Biochemist: A loop proline sits amid the contacts on our target, the Fe2OG dioxygenase domain of Arabidopsis thaliana prolyl 4-hydroxylase 5. The binder is a nanobody.

The target sequence: NGEGLQVLHYQVGQKYEPHYDYFLDEFNTKNGGQRIATVLMYLSDVDDGGETVFPAARGNISAVPWWNELSKCGKEGLSVLPKKRDALLFWNMRPDASLDPSSLHGGCPVVKGNKWSSTKWFHV

The starting nanobody: QLQLVESGGGLVQAGGSMRLSCAASGTGRPFYNGWHRQAPGKQRELVAKIIVFFTLYDDSVKGRFTISRDNTKNTVYLQMNSLKVEDTAVYYCAATVLEQSIKRYWGQGTQVTVSS

Co-folded model of the target and the binder:
């Protein structure tokens, strides 16, 4: 089992700086194991901005079908638009149990609308 | 393989302004860019960094320096205003790319000299 569900609300201008969900400290790892995966559930549509962006992702970031809908921030990495009832699953851990650097992610500023999301973390 | 070339350094009077540029060529898309500086006899220190839309500045340059990135030109800038003699240093740009692992690249450095 993982941690409890976290629900977040972002108003216009609010953002979340790029980070890893993978615990880098001994305290959190000992208290519940490492976060192997994240499920991010979008509870609202956002009119503009609010993308989940993966700046370290490899490959052609402009190849996503929704490229033209992305905000300026969202074009800075591989991005997923927050669409109500969509869920995003990603692995924080490589097969050898080390941090996966491609899991670095952030929340782009909400430009228009409100962003509601819920996060569930799975542990090992 | 990423190559970084700094330009825009030189001599400037205290209180003046200068813009440094860091042009990137080669393969790889940096997800992190930064400016560092090294004064004579001191260790290289971070001045400013940018990742996506987020920036961080050393306290000594906040409000005076601005980092920016132009992805269409593959160029990172450092706008330096209200320059002080203490800003005299060799300025280096840095870029980080995820290849098989995280890889950091540095430019050759450009001298900034602030005279009183």
């Amino acid at each position: 089992n993982g941690e409890g569900l976290q629900v977040l609300h972002y108003q216009v201008g609010q953002k979340y700086e790029p980070h890893y969900d993978y615990f880098l400290d001994e305290f959190n790892t000992k208290n519940g194991g490492q976060r192997i995966a994240t499920v991010l559930m979008y509870l609202s549509d956002v009119d503009d901005g609010g993308e989940t962006v993966f700046p370290a992702a490899r490959g052609n970031i402009s190849a996503v079908p929704w490229w033209n809908e992305l905000s300026k921030c969202g074009k800075e990495g591989l991005s997923v638009l927050p669409k109500k009832r969509d869920a995003l699953l990603f692995w924080n851990m490589r097969p050898d149990a080390s941090l996966d650097p491609s899991s670095l992610h952030g929340g782009c500023p909400v430009v228009k609308g409100n962003k509601w999301s819920s996060t569930k973390w799975f542990h090992v | 393989q990423l190559q970084l070339v700094e330009s825009g350094g030189g001599l400037v009077q205290a209180g003046g302004s200068m813009r440094l540029s860091c042009a990137a060529s080669g393969t790889g898309r940096p997800f992190y860019n930064g400016w560092h500086r090294q004064a004579p006899g001191k260790q290289r220190e971070l001045v400013a960094k940018i990742i996506v839309f987020f920036t961080l500045y050393d306290d000594s340059v906040k409000g005076r320096f601005t980092i920016s990135r132009d992805n269409t030109k593959n160029t990172v800038y450092l706008q330096m205003n209200s320059l002080k003699v203490e800003d005299t240093a060799v300025y280096y740009c840095a870029a980080t790319v995820l290849e098989q692992s995280i890889k950091r690249y540095w430019g050759q450095g450009t001298q900034v000299t602030v005279s009183s």

How does it meet that proline?

Structural biologist: The structures and binding outcomes here are all computed, not measured. Numbering runs sequentially along each chain, without an antibody scheme, which makes the proline target P55. Around it gather the binder's R29 and F31 from CDR1, and I51 and V52 from CDR2. CDR3 reaches toward target R58, R94 and P101.

Biochemist: With that as the working design, what does the binder edit F54R do?

Structural biologist: It is computed to be strongly unfavorable. F54, in CDR2, lies against target K15, Y16, E17 and P18, and the arginine candidate has no reliable pose. A flexible, charged chain probably cannot cover that stretch as a flat ring does, even with target E17 nearby.

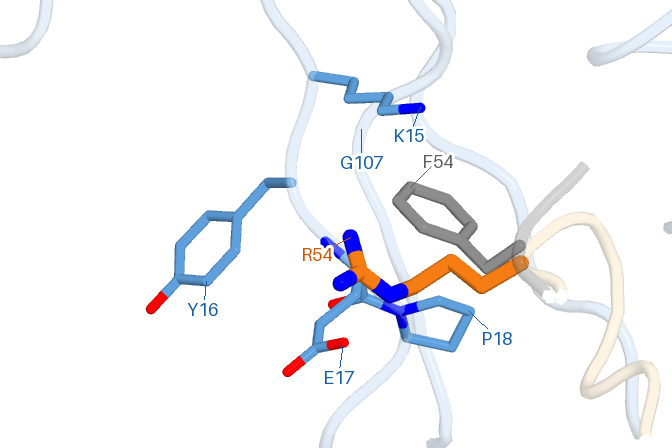
F54R laid onto the working design's pose, old side chain gray and new orange, with target K15, Y16, E17, P18 and G107 in blue. The close-ups each come from a single predicted structure, whose polar contacts are dashed; the text counts only contacts that most of the models share.

Biochemist: What about R29G+Q100D?

Structural biologist: The predicted effect is large and negative. R29 hydrogen-bonds to the backbone of target P55, A57 and E76 and rests on I61, while Q100 makes a backbone hydrogen bond to target R94. The candidate cannot be placed with confidence. Glycine has no side chain to do the arginine's work, though the aspartate may also contribute.

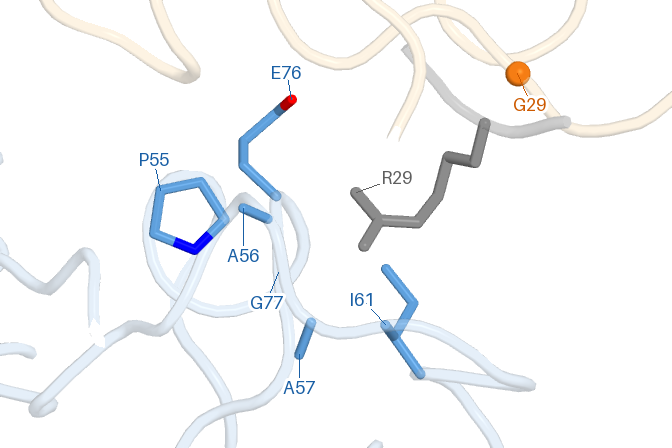
R29G on the earlier pose, with target P55, A56, A57, I61, E76 and G77.

Biochemist: How does F31Y+I51L compare?

Structural biologist: It is far inferior by the score. F31 touches target P55, A56 and L104, and I51 touches P18 and P55. With an added hydroxyl and a relocated branch, no dependable complex emerges. The fit around the proline may be tight, but either edit could be responsible.

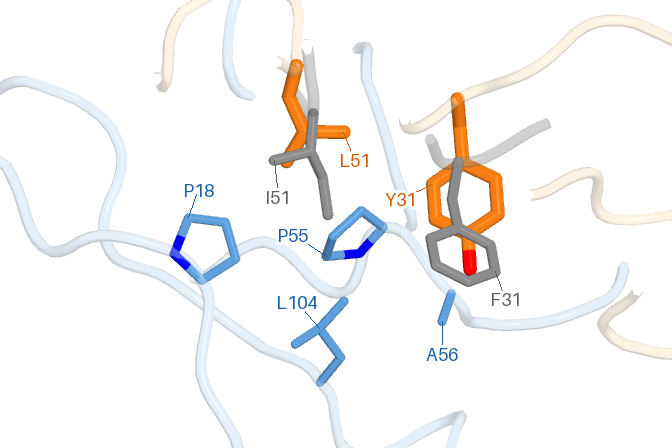
F31Y+I51L beside target P18, P55, A56 and L104.

Biochemist: And V52L+F54P, both in CDR2?

Structural biologist: That pair is predicted to be highly deleterious. V52 nestles against target P55, C73 and E76, where leucine may be too long. Proline removes the binder's F54 ring and constrains the backbone. Both explanations are inferences, since the new pose is uncertain.

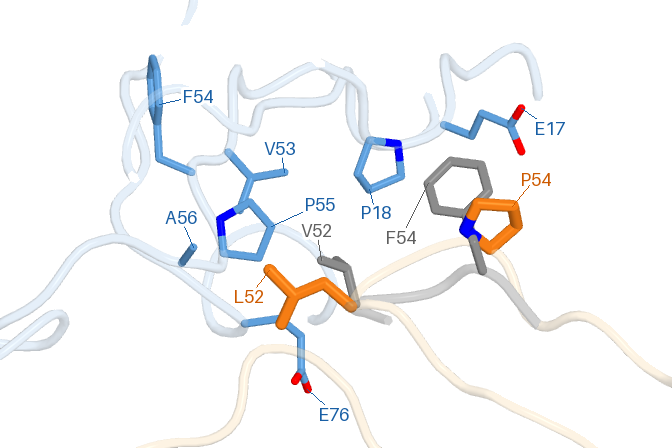
V52L+F54P on the earlier pose, with the target's E17, P18, V53, F54, P55, A56 and E76.

Biochemist: What comes of R29W+S101R?

Structural biologist: It is computed to be very unfavorable, with no trustworthy placement. Tryptophan is unlikely to reproduce R29's spread of hydrogen bonds. S101, in CDR3, only grazes target R94, and an arginine there could bring like charges together.

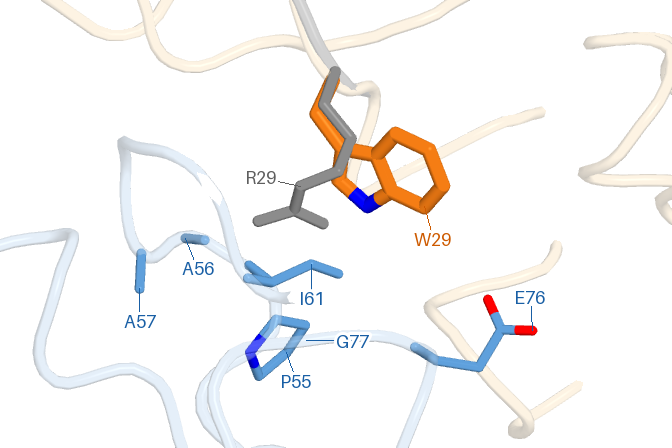
R29W overlaid on the earlier pose, near target P55, A56, A57, I61, E76 and G77.

Biochemist: How does I51L+F53W fare?

Structural biologist: Its predicted effect is sharply negative. F53, in CDR2, leans on target K72 and C73, and the candidate's contacts cannot be read reliably. Tryptophan may be too bulky, or leucine may fit poorly by target P18 and P55. I51L again comes with a partner, so its own cost is unknown.

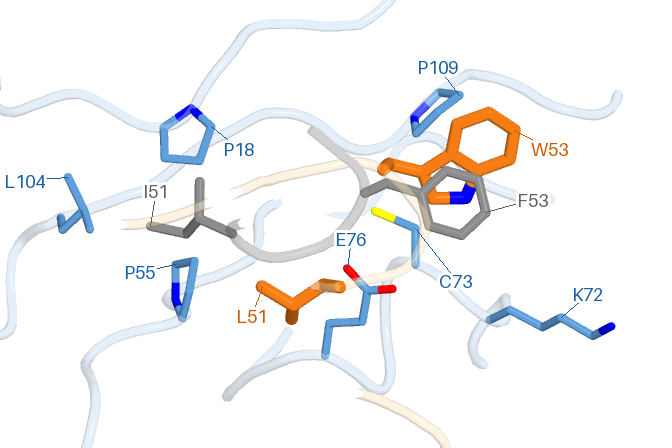
I51L+F53W with target P18, P55, K72, C73, E76, L104 and P109.

Biochemist: And E99D+I102F, in CDR3?

Structural biologist: By the score it is greatly inferior. E99 has a backbone hydrogen bond to target R58, and I102 sits against target P101. No convincing pose remains. Aspartate might alter the loop's preferred shape, or phenylalanine might crowd that proline.

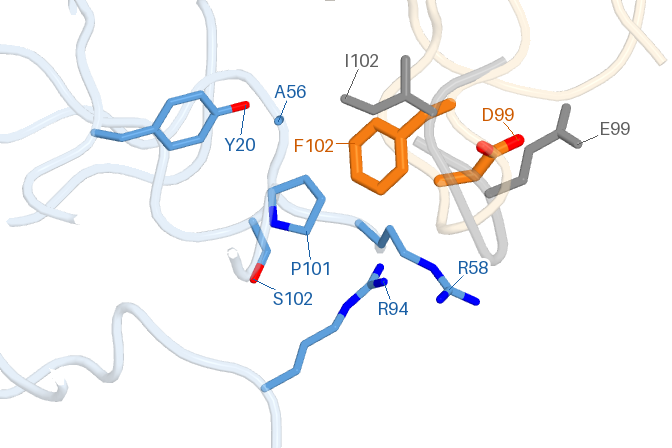
E99D+I102F on the earlier pose, with target Y20, A56, R58, R94, P101 and S102.

Biochemist: What happens with R29M+F54M?

Structural biologist: It is predicted to be severely deleterious, and its placement is unresolved. Methionine offers hydrophobic bulk, but lacks both R29's hydrogen-bond donors and F54's flat face. Either loss could account for the result.

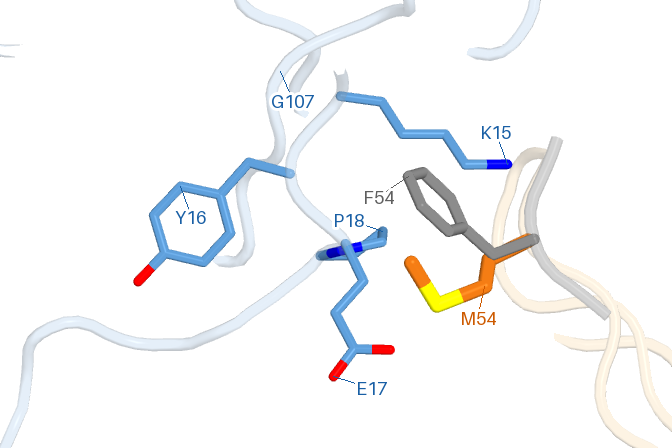
F54M on the earlier pose, against target K15, Y16, E17, P18 and G107.

Biochemist: And F31K+F54N?

Structural biologist: This candidate is computed to be heavily unfavorable. Two rings that cover target P55 and P18, respectively, give way to polar side chains, and no credible pose results. Loss of nonpolar packing is a plausible cause.

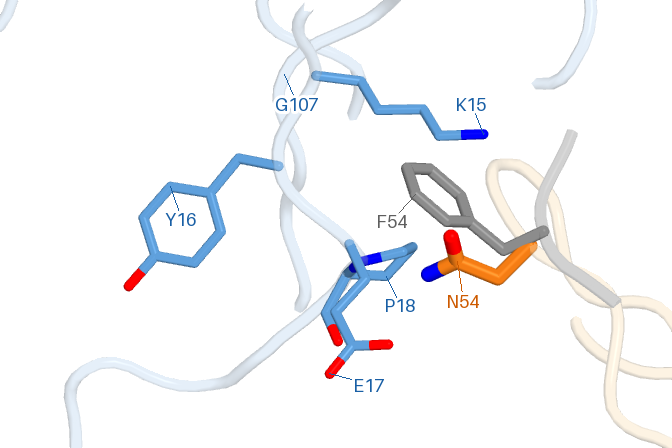
F54N overlaid on the earlier pose, with target K15, Y16, E17, P18 and G107.

Biochemist: What does F53I+S101E give?

Structural biologist: It is superior by the score and becomes the working design. I53 keeps the contact with target C73 and exchanges K72 for P109. Where serine scarcely reaches target R94, E101 forms a salt bridge. Pairing those charges is an attractive explanation, although the altered packing may share the credit.

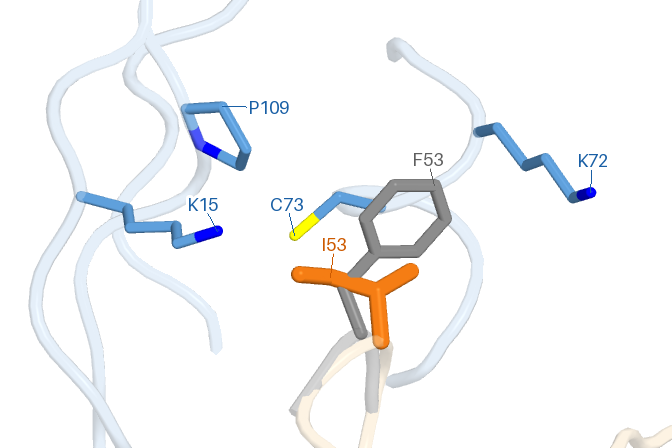
F53I among target K15, K72, C73 and P109.

Biochemist: On that background, what about R29M+L98I?

Structural biologist: The predicted effect is strongly negative. In the working design, R29 bonds to the backbone of target P55 and A57, while L98, in CDR3, contacts target A56, R58, P101 and S102. The candidate has no secure pose. Methionine cannot supply those bonds, and isoleucine's branch near the backbone may fit less well.

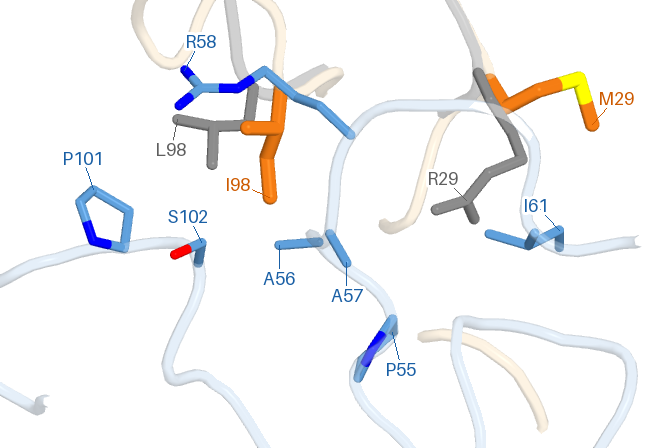
R29M+L98I on the earlier pose, with target P55, A56, A57, R58, I61, P101 and S102.

Biochemist: How does Y32E compare?

Structural biologist: It is predicted to be beneficial and is carried forward. Neither tyrosine nor glutamate at this CDR1 position keeps a consistent contact with the target, so the contacts do not explain the gain.

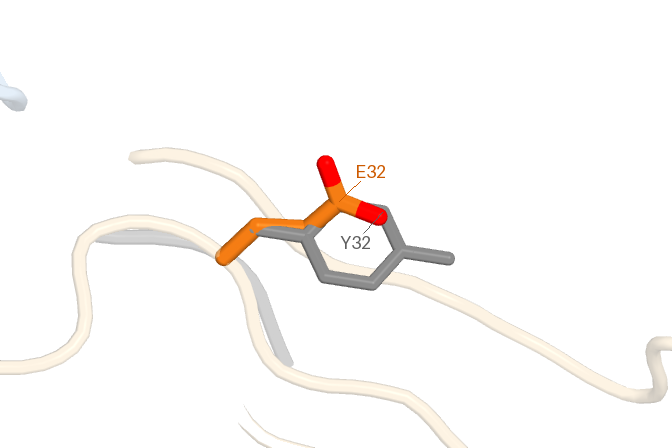
Y32E, with no target residue close enough to be drawn.

Biochemist: And R29N+E101L?

Structural biologist: It is far inferior by the score, and the complex is uncertain. Asparagine can donate hydrogen bonds but is probably too short to reach the target backbone as R29 does. Leucine also removes the charge that pairs with target R94.

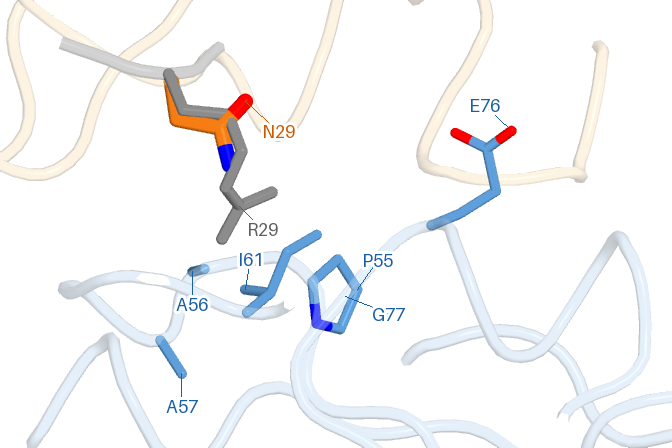
R29N on the earlier pose, near target P55, A56, A57, I61, E76 and G77.

Biochemist: What is the outcome for R29Y+F31Y?

Structural biologist: It is computed to be very unfavorable. The nanobody shifts, and Y29 finds no lasting contact. Y31 still touches target P55 and L104 but loses A56. Farther away, L98 leaves target A56 and R58, and E99 loses its backbone bond to R58. This suggests that CDR1 helps hold CDR3 against the target.

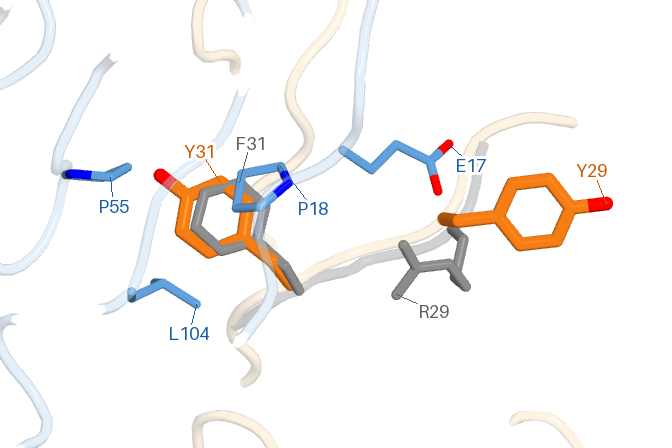
R29Y+F31Y, with the old binder laid onto the new pose, beside target E17, P18, P55 and L104.

Biochemist: What does F54N do alone?

Structural biologist: It is predicted to be highly deleterious, leaving no reliable pose even with F31 intact. A small amide presumably cannot replace the ring along target K15 through P18. Together with F54R, this points to a need for a broad nonpolar face.

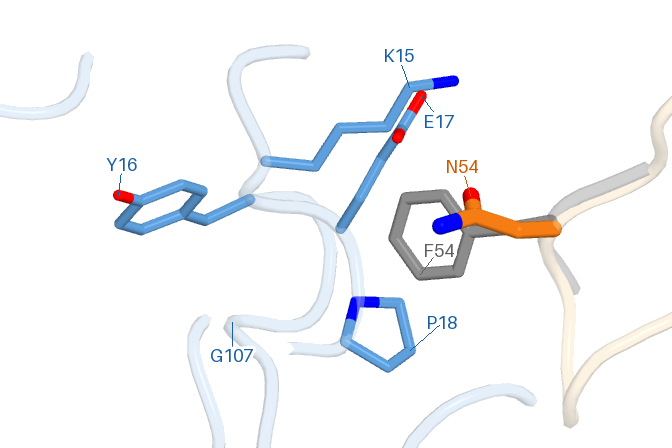
F54N on the earlier pose, beside target K15, Y16, E17, P18 and G107.

Biochemist: How about L56S+E99Y?

Structural biologist: The predicted effect is positive, and both edits join the working design. Position 56, in CDR2, has no persistent target contact before or after. Y99 keeps the backbone hydrogen bond to target R58, a bond that needs no particular side chain. These contacts reveal neither the reason for the gain nor which edit supplies it.

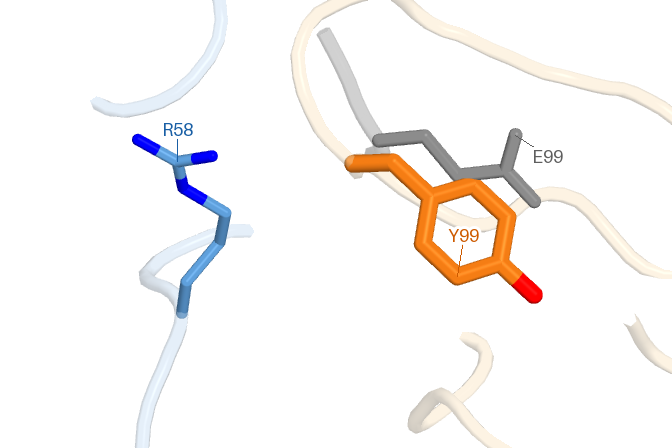
E99Y next to target R58.

Biochemist: And R29M alone?

Structural biologist: It is computed to be strongly unfavorable. M29 keeps neither the bonds to the backbone of target P55 and A57 nor the contact with I61, and binder L98 loses target R58. This isolates the arginine's importance. Its guanidinium group probably fastens the target loop through backbone carbonyls, which a nonpolar chain cannot do.

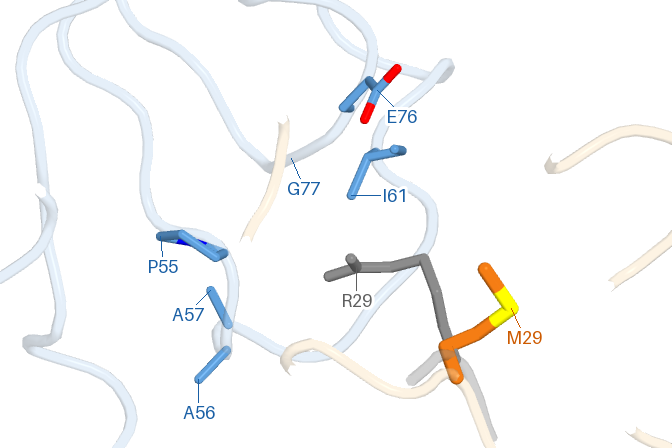
R29M with target P55, A56, A57, I61, E76 and G77.

Biochemist: What about I53V+E101A?

Structural biologist: It is inferior by the score, though less drastically than the other losses, so the working design stays. Binder V53 still touches target C73 and P109, whereas A101 only brushes R94. The missing salt bridge is the likelier cause, but valine's smaller size may matter too.

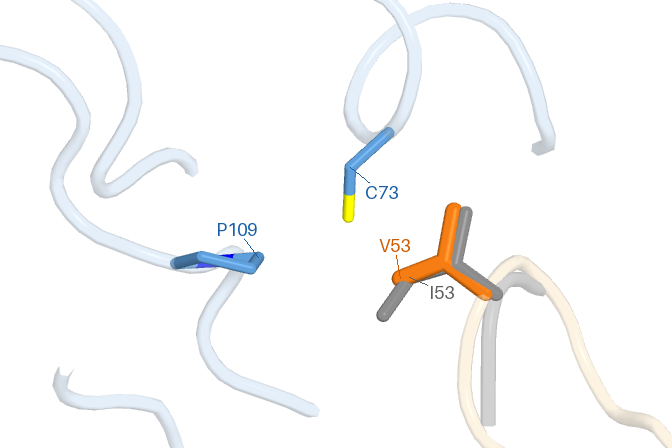
I53V against target C73 and P109.

Biochemist: Which design is best overall?

Structural biologist: The one carrying Y32E+F53I+L56S+E99Y+S101E, which is far superior to the start by the score. Its confidently predicted interface also involves the framework, with R69 forming a salt bridge and N71 a hydrogen bond to target E76.

Its sequence: QLQLVESGGGLVQAGGSMRLSCAASGTGRPFENGWHRQAPGKQRELVAKIIVIFTSYDDSVKGRFTISRDNTKNTVYLQMNSLKVEDTAVYYCAATVLYQEIKRYWGQGTQVTVSS

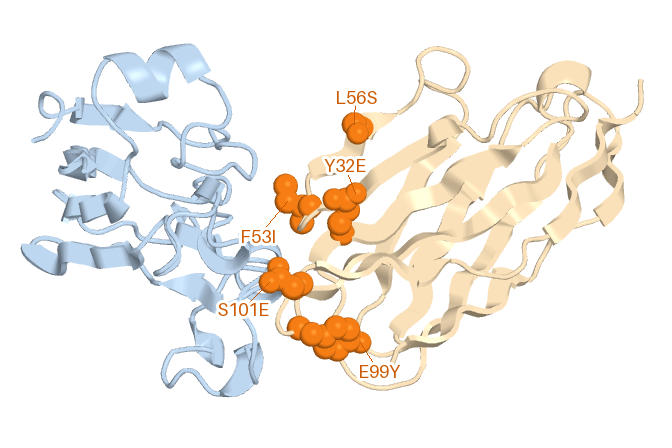
The whole final complex, target pale blue and binder pale orange, with side chains that differ from the start as orange spheres.

Biochemist: So what does this target want from a binder?

Structural biologist: The predictions most clearly favor arginine at 29, bonding to the backbone of target P55 and A57, and phenylalanine at 54, covering target K15 through P18. Single edits support both.

Paired edits give less direct support for the rest. They favor keeping nonpolar F31, I51 and V52 around target P55, and L98 and I102 by target P101. They also favor isoleucine at 53, against target C73 and P109, together with glutamate at 101, opposite target R94. Positions 99 and 100 contribute backbone hydrogen bonds. E32 and the combination of S56 and Y99 are favored for reasons the contacts leave open.

The predictions argue against replacing R29, putting polar side chains at 54, or giving up the negative charge at 101. They also suggest caution with conservative edits around the target's prolines, where shape appears to matter as well as hydrophobicity.